# Designing a minibinder for an AAA+ ATPase domain-containing protein

A binder at this site has to cover nonpolar side chains that lie among acids, bases and amides, without stranding the polar groups it shields from water. The site is a largely helical surface of an AAA+ ATPase domain-containing protein, and the binder is a 67-residue minibinder. All structures and binding outcomes here are computed, and none is measured.

Target sequence: MNKKLSAMAAQYGGLTITESKCPNCRDFLYVWKAKNQDGTDRCGPTCINKSCGYREMVSKNQKQAILKANEARKKDAINRMLNSSMVTNDDIWTFNFDNYKTIDAETFQAKQMAQEWATKIVDGSTIHAVITGRPGSGKTHLGAAVIQEVMKKSNYKISSSFISYRELLEQLKFAMNDPEARKAITGSLMAEIKKTDFVVIDDLGAELGRMEENNQATSYDVDVLTSLTEARVSKATIFTTNLSSKQLKHAYGERVFSRVMNGTKGNIAVFKNTEDKRRNPV

Starting binder, the first lead: MLKEKIQKEIDELIKEITFDSDDDDDIFKAFQKIKKSLRQTFSGSVFYIALFLFKKQFFKKLKREDR

In silico complex, binder last:
Amino acid sequence: MNKKLSAMAAQYGGLTITESKCPNCRDFLYVWKAKNQDGTDRCGPTCINKSCGYREMVSKNQKQAILKANEARKKDAINRMLNSSMVTNDDIWTFNFDNYKTIDAETFQAKQMAQEWATKIVDGSTIHAVITGRPGSGKTHLGAAVIQEVMKKSNYKISSSFISYRELLEQLKFAMNDPEARKAITGSLMAEIKKTDFVVIDDLGAELGRMEENNQATSYDVDVLTSLTEARVSKATIFTTNLSSKQLKHAYGERVFSRVMNGTKGNIAVFKNTEDKRRNPV
Amino acid sequence: MLKEKIQKEIDELIKEITFDSDDDDDIFKAFQKIKKSLRQTFSGSVFYIALFLFKKQFFKKLKREDR
Repeated sequence: MNKKLSAMAAQYGGLTITESKCPNCRDFLYVWKAKNQDGTDRCGPTCINKSCGYREMVSKNQKQAILKANEARKKDAINRMLNSSMVTNDDIWTFNFDNYKTIDAETFQAKQMAQEWATKIVDGSTIHAVITGRPGSGKTHLGAAVIQEVMKKSNYKISSSFISYRELLEQLKFAMNDPEARKAITGSLMAEIKKTDFVVIDDLGAELGRMEENNQATSYDVDVLTSLTEARVSKATIFTTNLSSKQLKHAYGERVFSRVMNGTKGNIAVFKNTEDKRRNPV
Repeated sequence: MLKEKIQKEIDELIKEITFDSDDDDDIFKAFQKIKKSLRQTFSGSVFYIALFLFKKQFFKKLKREDR
């Protein structure tokens, strides 16, 4: 088809010829006659010569650039998460909702609640939640699963961290005997937890050892938790604990108990009857 | 002297990092491998100091390679 007939066909199809030429076939490039509401062109200049392949190449390059940007964002988000997290057992990075075992009504309901929390966090809601119950009921698994879900569904735009509370306190207390290193480590650790978009604070009460009837946290440990909860009033946070509400209040006092529990608004998953998953036969 | 020993161990471990472009979890594997080695080499509060220094250097290395 000669250039005159091709130009006429393009004009009937809603395209307008430009002064620019395709770098591949040297035919003129075209734009849509219809423009965006702001008066800009709806697409960049395009080659309508189907035998040329330039339009297909440009579309492929744009798709590749998007995939590269998404992969870079994912890697950066994972690196930040590993930098800001305090984890005893790195197996938690393999925990997700698909591999969470729902062995009874409590585990099924807790999974559903946690999936709802993840959705709300992705939507920008400030979720404060507590997962409580006996050791081995899957609390840590659910906390880690929420992190995985939030990061994936937000396309890695929501920063997340997993914080073992016992590890945090140990690092704050046993930092180097070098005053400069201790000051830097302490400031860096707390600042990262306070600024991260979504944080799971795992295993409140583990630092108290065996729960005998009247164990209480030290004033320093209470001050750490107070500082974190105050800084995170407007930021999504999930706590896990083996402590009941009564034990949590006794161990940390009224002020900390209120700050951990008062913001939950019914976002509390409780394991009362679930058997230890590590010991249960299939 | 202790800090120098820690930094030498970290430098050697980070040099050995390679990423397989076909494996999406290469970052997790590299991090876990080095953390495990540091835990075997250092104990108690020394491990936490080593972990802190490692995390800073690991973060910087990945930022440079993404450029």

Replacements are always in the binder, and each variant is built on and compared with the current lead.

## F28->Y/K55->E

F28->Y/K55->E is expected to be a much weaker binder and is dropped. In the lead, binder F28 rests against target I78, M81, L82 and W93, while binder K55 hydrogen-bonds to the backbone of target N83 and S85. The variant has no reliable placement. A hydroxyl may be costly in that nonpolar patch, and glutamate cannot donate hydrogen bonds as lysine does, but either replacement could be responsible.

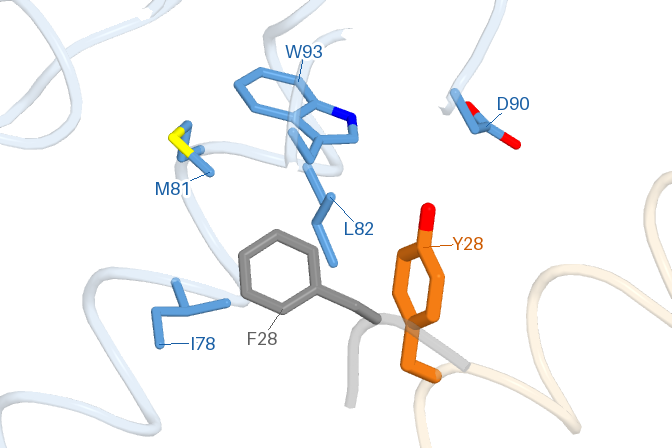
F28->Y by target I78, M81, L82 and W93, with the old side chain gray, the new one orange and target residues blue. These views use one predicted model apiece and draw its polar contacts as dashes; the description keeps to bonds found in a majority of the models.

## I27->E/K35->R

The calculation disfavors I27->E/K35->R, so the lead stays. Binder I27 lies against target K75 and I78, and binder K35 both pairs with target D90 and hydrogen-bonds to the V87 backbone. The variant's position is uncertain. Glutamate gives up nonpolar surface, while arginine keeps the charge but may not fit lysine's geometry.

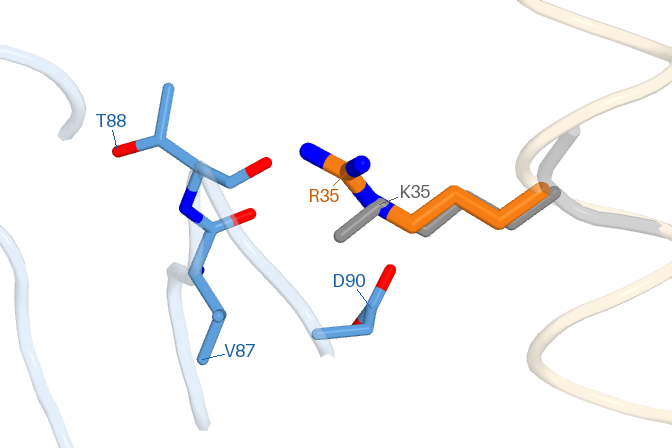
K35->R, laid onto the earlier pose, near target V87, T88 and D90.

## S45->A/F59->Y

S45->A/F59->Y scores below the current lead and is set aside. Binder S45 touches target F174, and binder F59 lies over target N79 and R80, hydrogen-bonding to N79 through its own backbone. One replacement removes a hydroxyl and the other adds one. Without a dependable model of the complex, the contacts cannot explain the decline.

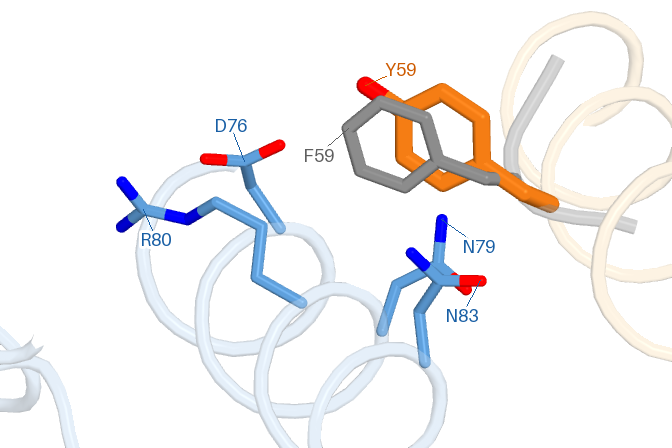
F59->Y beside target D76, N79, R80 and N83.

## L51->H/K55->I

With L51->H/K55->I, the modelled interface deteriorates sharply, and neither replacement is kept. Binder L51 only grazes target Q171, whereas binder K55 bonds to the target backbone at N83 and S85. No clear binding arrangement emerges. Isoleucine cannot make those bonds, which is a plausible cause, although histidine's effect is not separated.

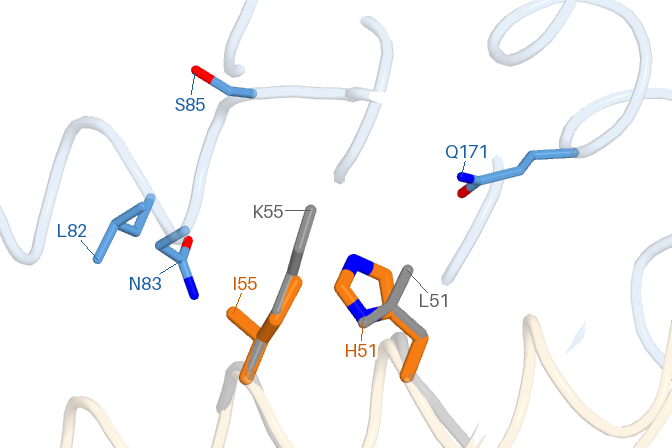
L51->H/K55->I, laid onto the earlier pose, with target L82, N83, S85 and Q171.

## F28->I/F31->H

F28->I/F31->H is expected to be a much stronger binder and becomes the current lead. Binder I28 keeps target I78 and W93 but leaves M81 and L82, and binder H31 meets L82 as phenylalanine did. Elsewhere, binder K3 gains a salt bridge to target D178, binder F52 reaches target E180 and A181, and binder S45 leaves target F174. Smaller side chains may let the whole binder settle differently, though the credit belongs to the pair.

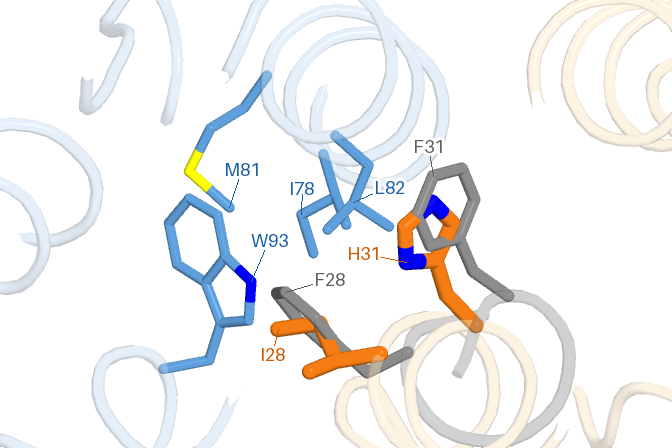
F28->I/F31->H against target I78, M81, L82 and W93.

## K3->F/D66->N

K3->F/D66->N scores level with the current lead and is not adopted. Binder position 3 loses its salt bridges to target D178 and E180. Binder N66 removes a negative charge near target D76 and hydrogen-bonds to the A72 backbone. Binder I28 also gains target L82, while binder F52 loses target E180, A181 and A184. Gains and losses may cancel.

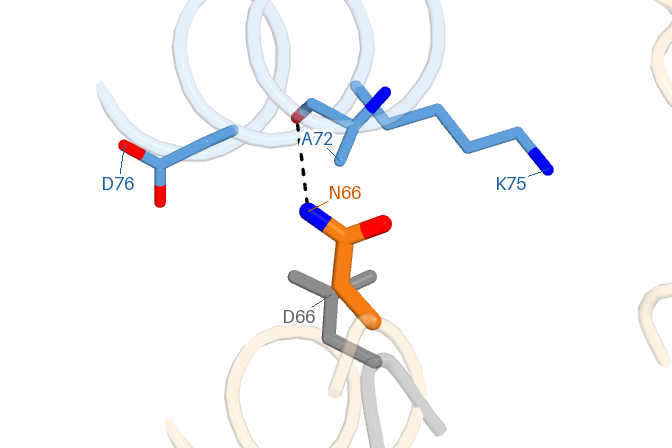
D66->N near target A72, K75 and D76.

## D24->P/I28->V/Y48->F/K56->R

D24->P/I28->V/Y48->F/K56->R is a far poorer predicted binder, leaving the lead unchanged. Binder P24 still touches target K74 but loses the salt bridge, and binder V28 keeps target W93 but no longer reaches I78. Binder F48 preserves the ring's packing without tyrosine's hydrogen bond to target E167. Binder R56 loses lysine's pairing with target E180. These losses may add up, and none can be singled out.

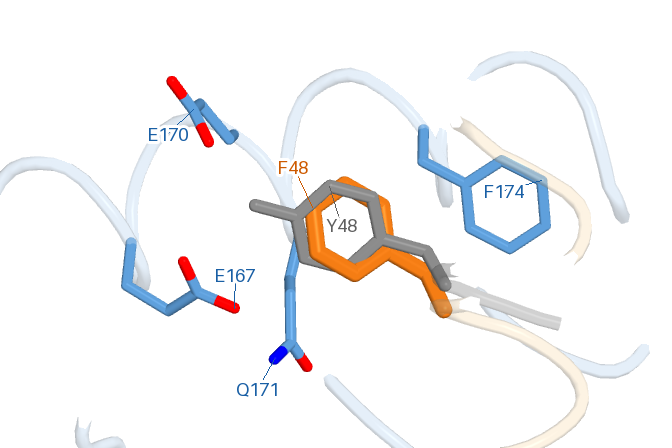
Y48->F among target E167, E170, Q171 and F174.

## K55->F/F59->E

The calculation strongly disfavors K55->F/F59->E, and it is discarded. The variant cannot be placed with confidence. Phenylalanine at binder position 55 has no donor for the backbone of target N83 and S85. Glutamate at binder position 59 might pair with target R80, but it removes the ring covering N79, R80 and N83. Either loss could matter.

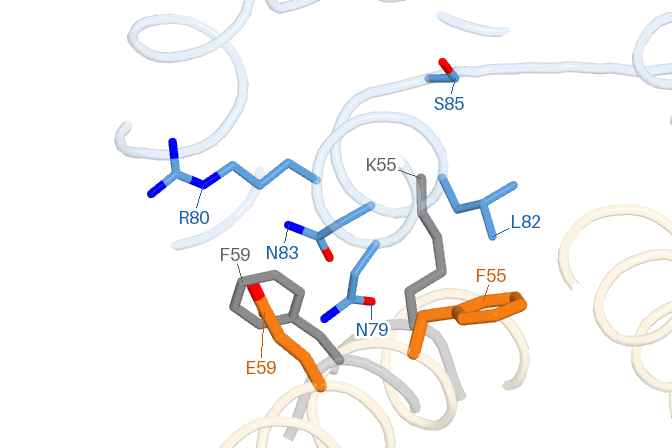
K55->F/F59->E, laid onto the earlier pose, by target N79, R80, L82, N83 and S85.

## I49->F/L62->Q

For I49->F/L62->Q, the modelled interface deteriorates, and the current lead stands. Binder position 49 moves from target F174 to A181 and I185, while binder Q62 touches target N79 as leucine did. Binder K55 loses its bond to the target N83 backbone, and binder F52 leaves target E180 and A181. The larger ring may nudge the binder's third helix out of position.

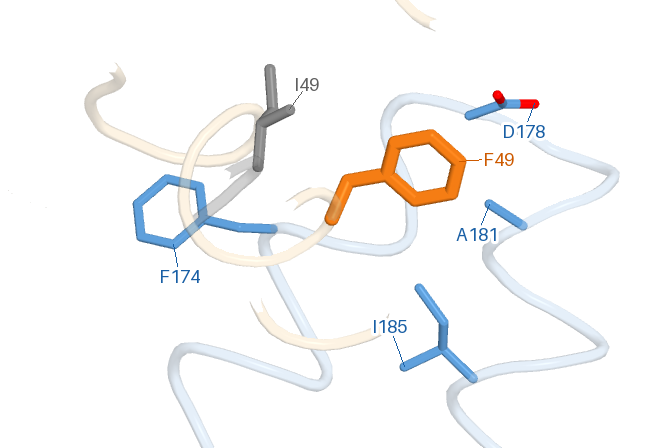
I49->F with target F174, D178, A181 and I185.

## S21->G/D22->Y/I28->V/K35->P

S21->G/D22->Y/I28->V/K35->P scores far below the current lead and goes no further. Binder S21 has no lasting target contact, and replacing binder D22 removes a like charge near target E71. However, valine shortens the side chain facing target I78 and W93, and proline removes the lysine that engages target D90 and V87. Proline may also distort the second helix. The complex is too uncertain to apportion blame.

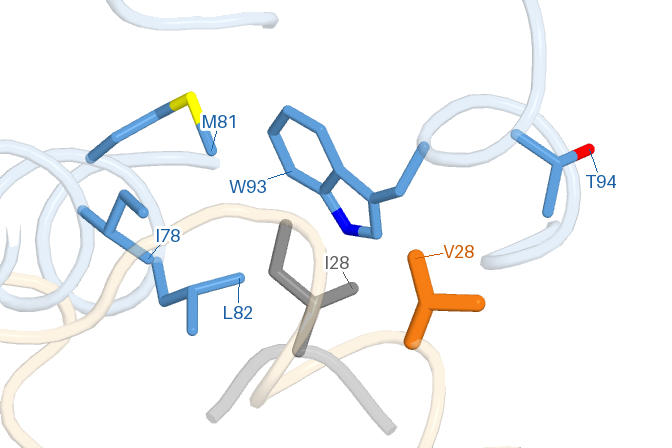
I28->V, laid onto the earlier pose, near target I78, M81, L82, W93 and T94.

## K3->H/D22->E/F58->Q/L62->V

K3->H/D22->E/F58->Q/L62->V is expected to be a much weaker binder and is not retained. Binder H3 trades salt bridges to target D178 and E180 for hydrogen bonds, and binder E22 makes no consistent contact. Binder Q58 meets target N83, but binder V62 scarcely reaches target N79. Binder K55 again loses its bond to the N83 backbone. A looser fit along this stretch may outweigh a new hydrogen bond from binder H31 to N83.

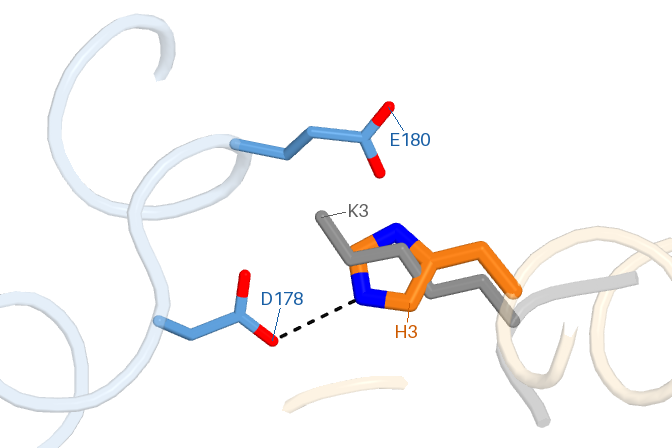
K3->H near target D178 and E180, with the old binder laid onto the new pose.

## K3->F/D24->T/Q32->V/F59->Y

With K3->F/D24->T/Q32->V/F59->Y, the modelled interface improves, and this variant becomes the current lead. Binder T24 gives up the salt bridge to target K74 but lies against K74, K75 and I78. Binder Y59 keeps the old contacts and adds a hydrogen bond to target R80. Binder V32 still touches target D90 without bonding to its backbone, and binder F3 gives up the salt bridges to target D178 and E180.

Broader packing and the new hydrogen bond may explain the gain. Yet F59->Y scored below an earlier lead when combined with S45->A, so its value may depend on context.

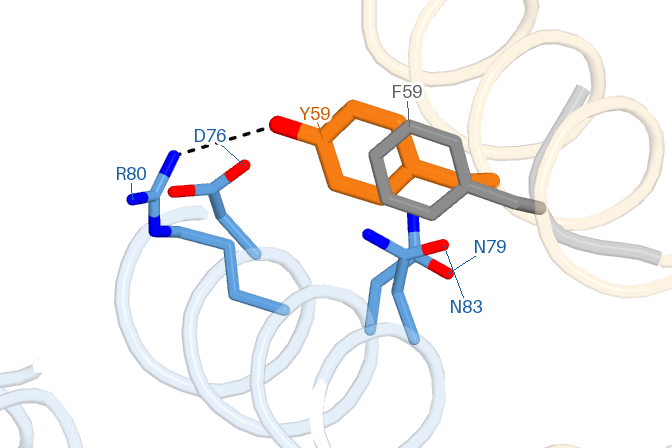
F59->Y alongside target D76, N79, R80 and N83.

## S21->F/K56->R

S21->F/K56->R is a better predicted binder and takes over as the current lead. Binder position 21 goes from brushing target K75 to hydrogen-bonding with it through the binder's backbone, while binder D66 loses its salt bridge to K75. Binder R56, like the lysine before it, only skims target N83. The new bond does not use the ring, so any benefit of phenylalanine may come through loop shape.

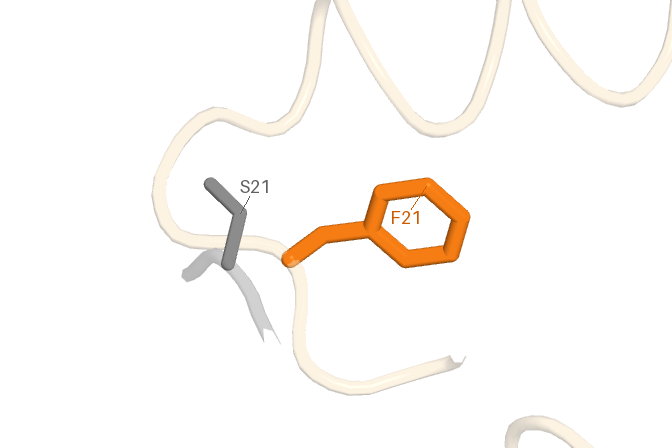
S21->F, with no target residue close enough to be drawn.

## E4->Q/Q7->K

E4->Q/Q7->K leaves predicted binding essentially unchanged, so the lead stays. Binder Q4 gains a hydrogen bond to target E180, while position 7 remains without a steady partner. Binder F3 gains target E180, A181 and A184, but binder I49 loses target F174. The extra contacts from the first helix bring no evident net benefit.

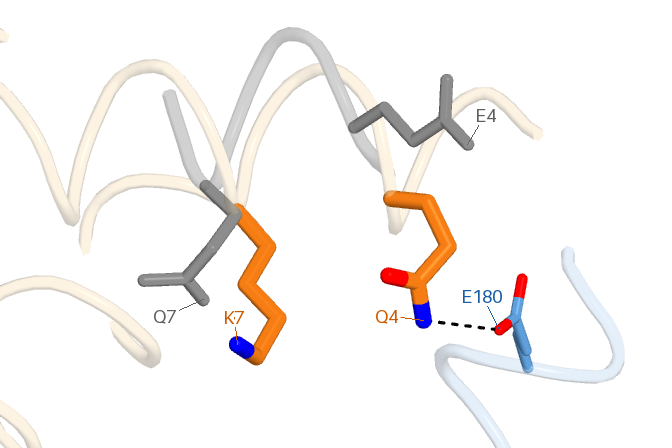
E4->Q/Q7->K near target E180, with the old binder laid onto the new pose.

## What the predictions favor

The best design carries K3->F/S21->F/D24->T/F28->I/F31->H/Q32->V/K56->R/F59->Y. It scores far above the start, and its interface is modelled with confidence.

Final sequence: MLFEKIQKEIDELIKEITFDFDDTDDIIKAHVKIKKSLRQTFSGSVFYIALFLFKRQFYKKLKREDR

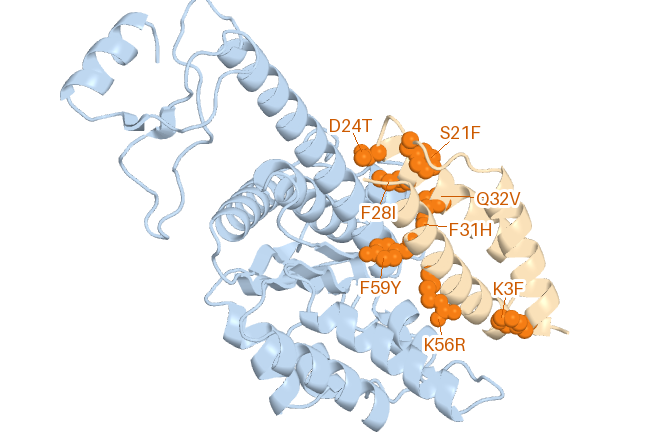
The final complex, with the target pale blue, the binder pale orange and side chains that differ from the start as orange spheres.

Because replacements always came in groups, preferences at single positions are inferences. On the binder's second helix, the predictions favor I28 with H31 against the target's nonpolar I78, L82 and W93, with T24 and I27 covering target K75. Binder K35 supplies a positive charge for target D90 and a donor for the V87 backbone.

On the third helix, they favor binder K55 as a donor to the backbone of target N83 and S85, since every variant replacing it scores far lower. Binder Y48 offers both a ring for target F174 and a hydroxyl for E167. Nonpolar binder I49 and F52 cover target F174, M176 and I185, while an aromatic at binder position 59 and leucine at 62 cover target N79.

The calculations argue against losing those lysines or the Y48 hydroxyl, placing tyrosine or valine at binder position 28, enlarging I49, and introducing proline into the second helix. Contacts from the first helix to target D178 and E180 appear dispensable, so the predictions give priority to the fit of the second and third helices.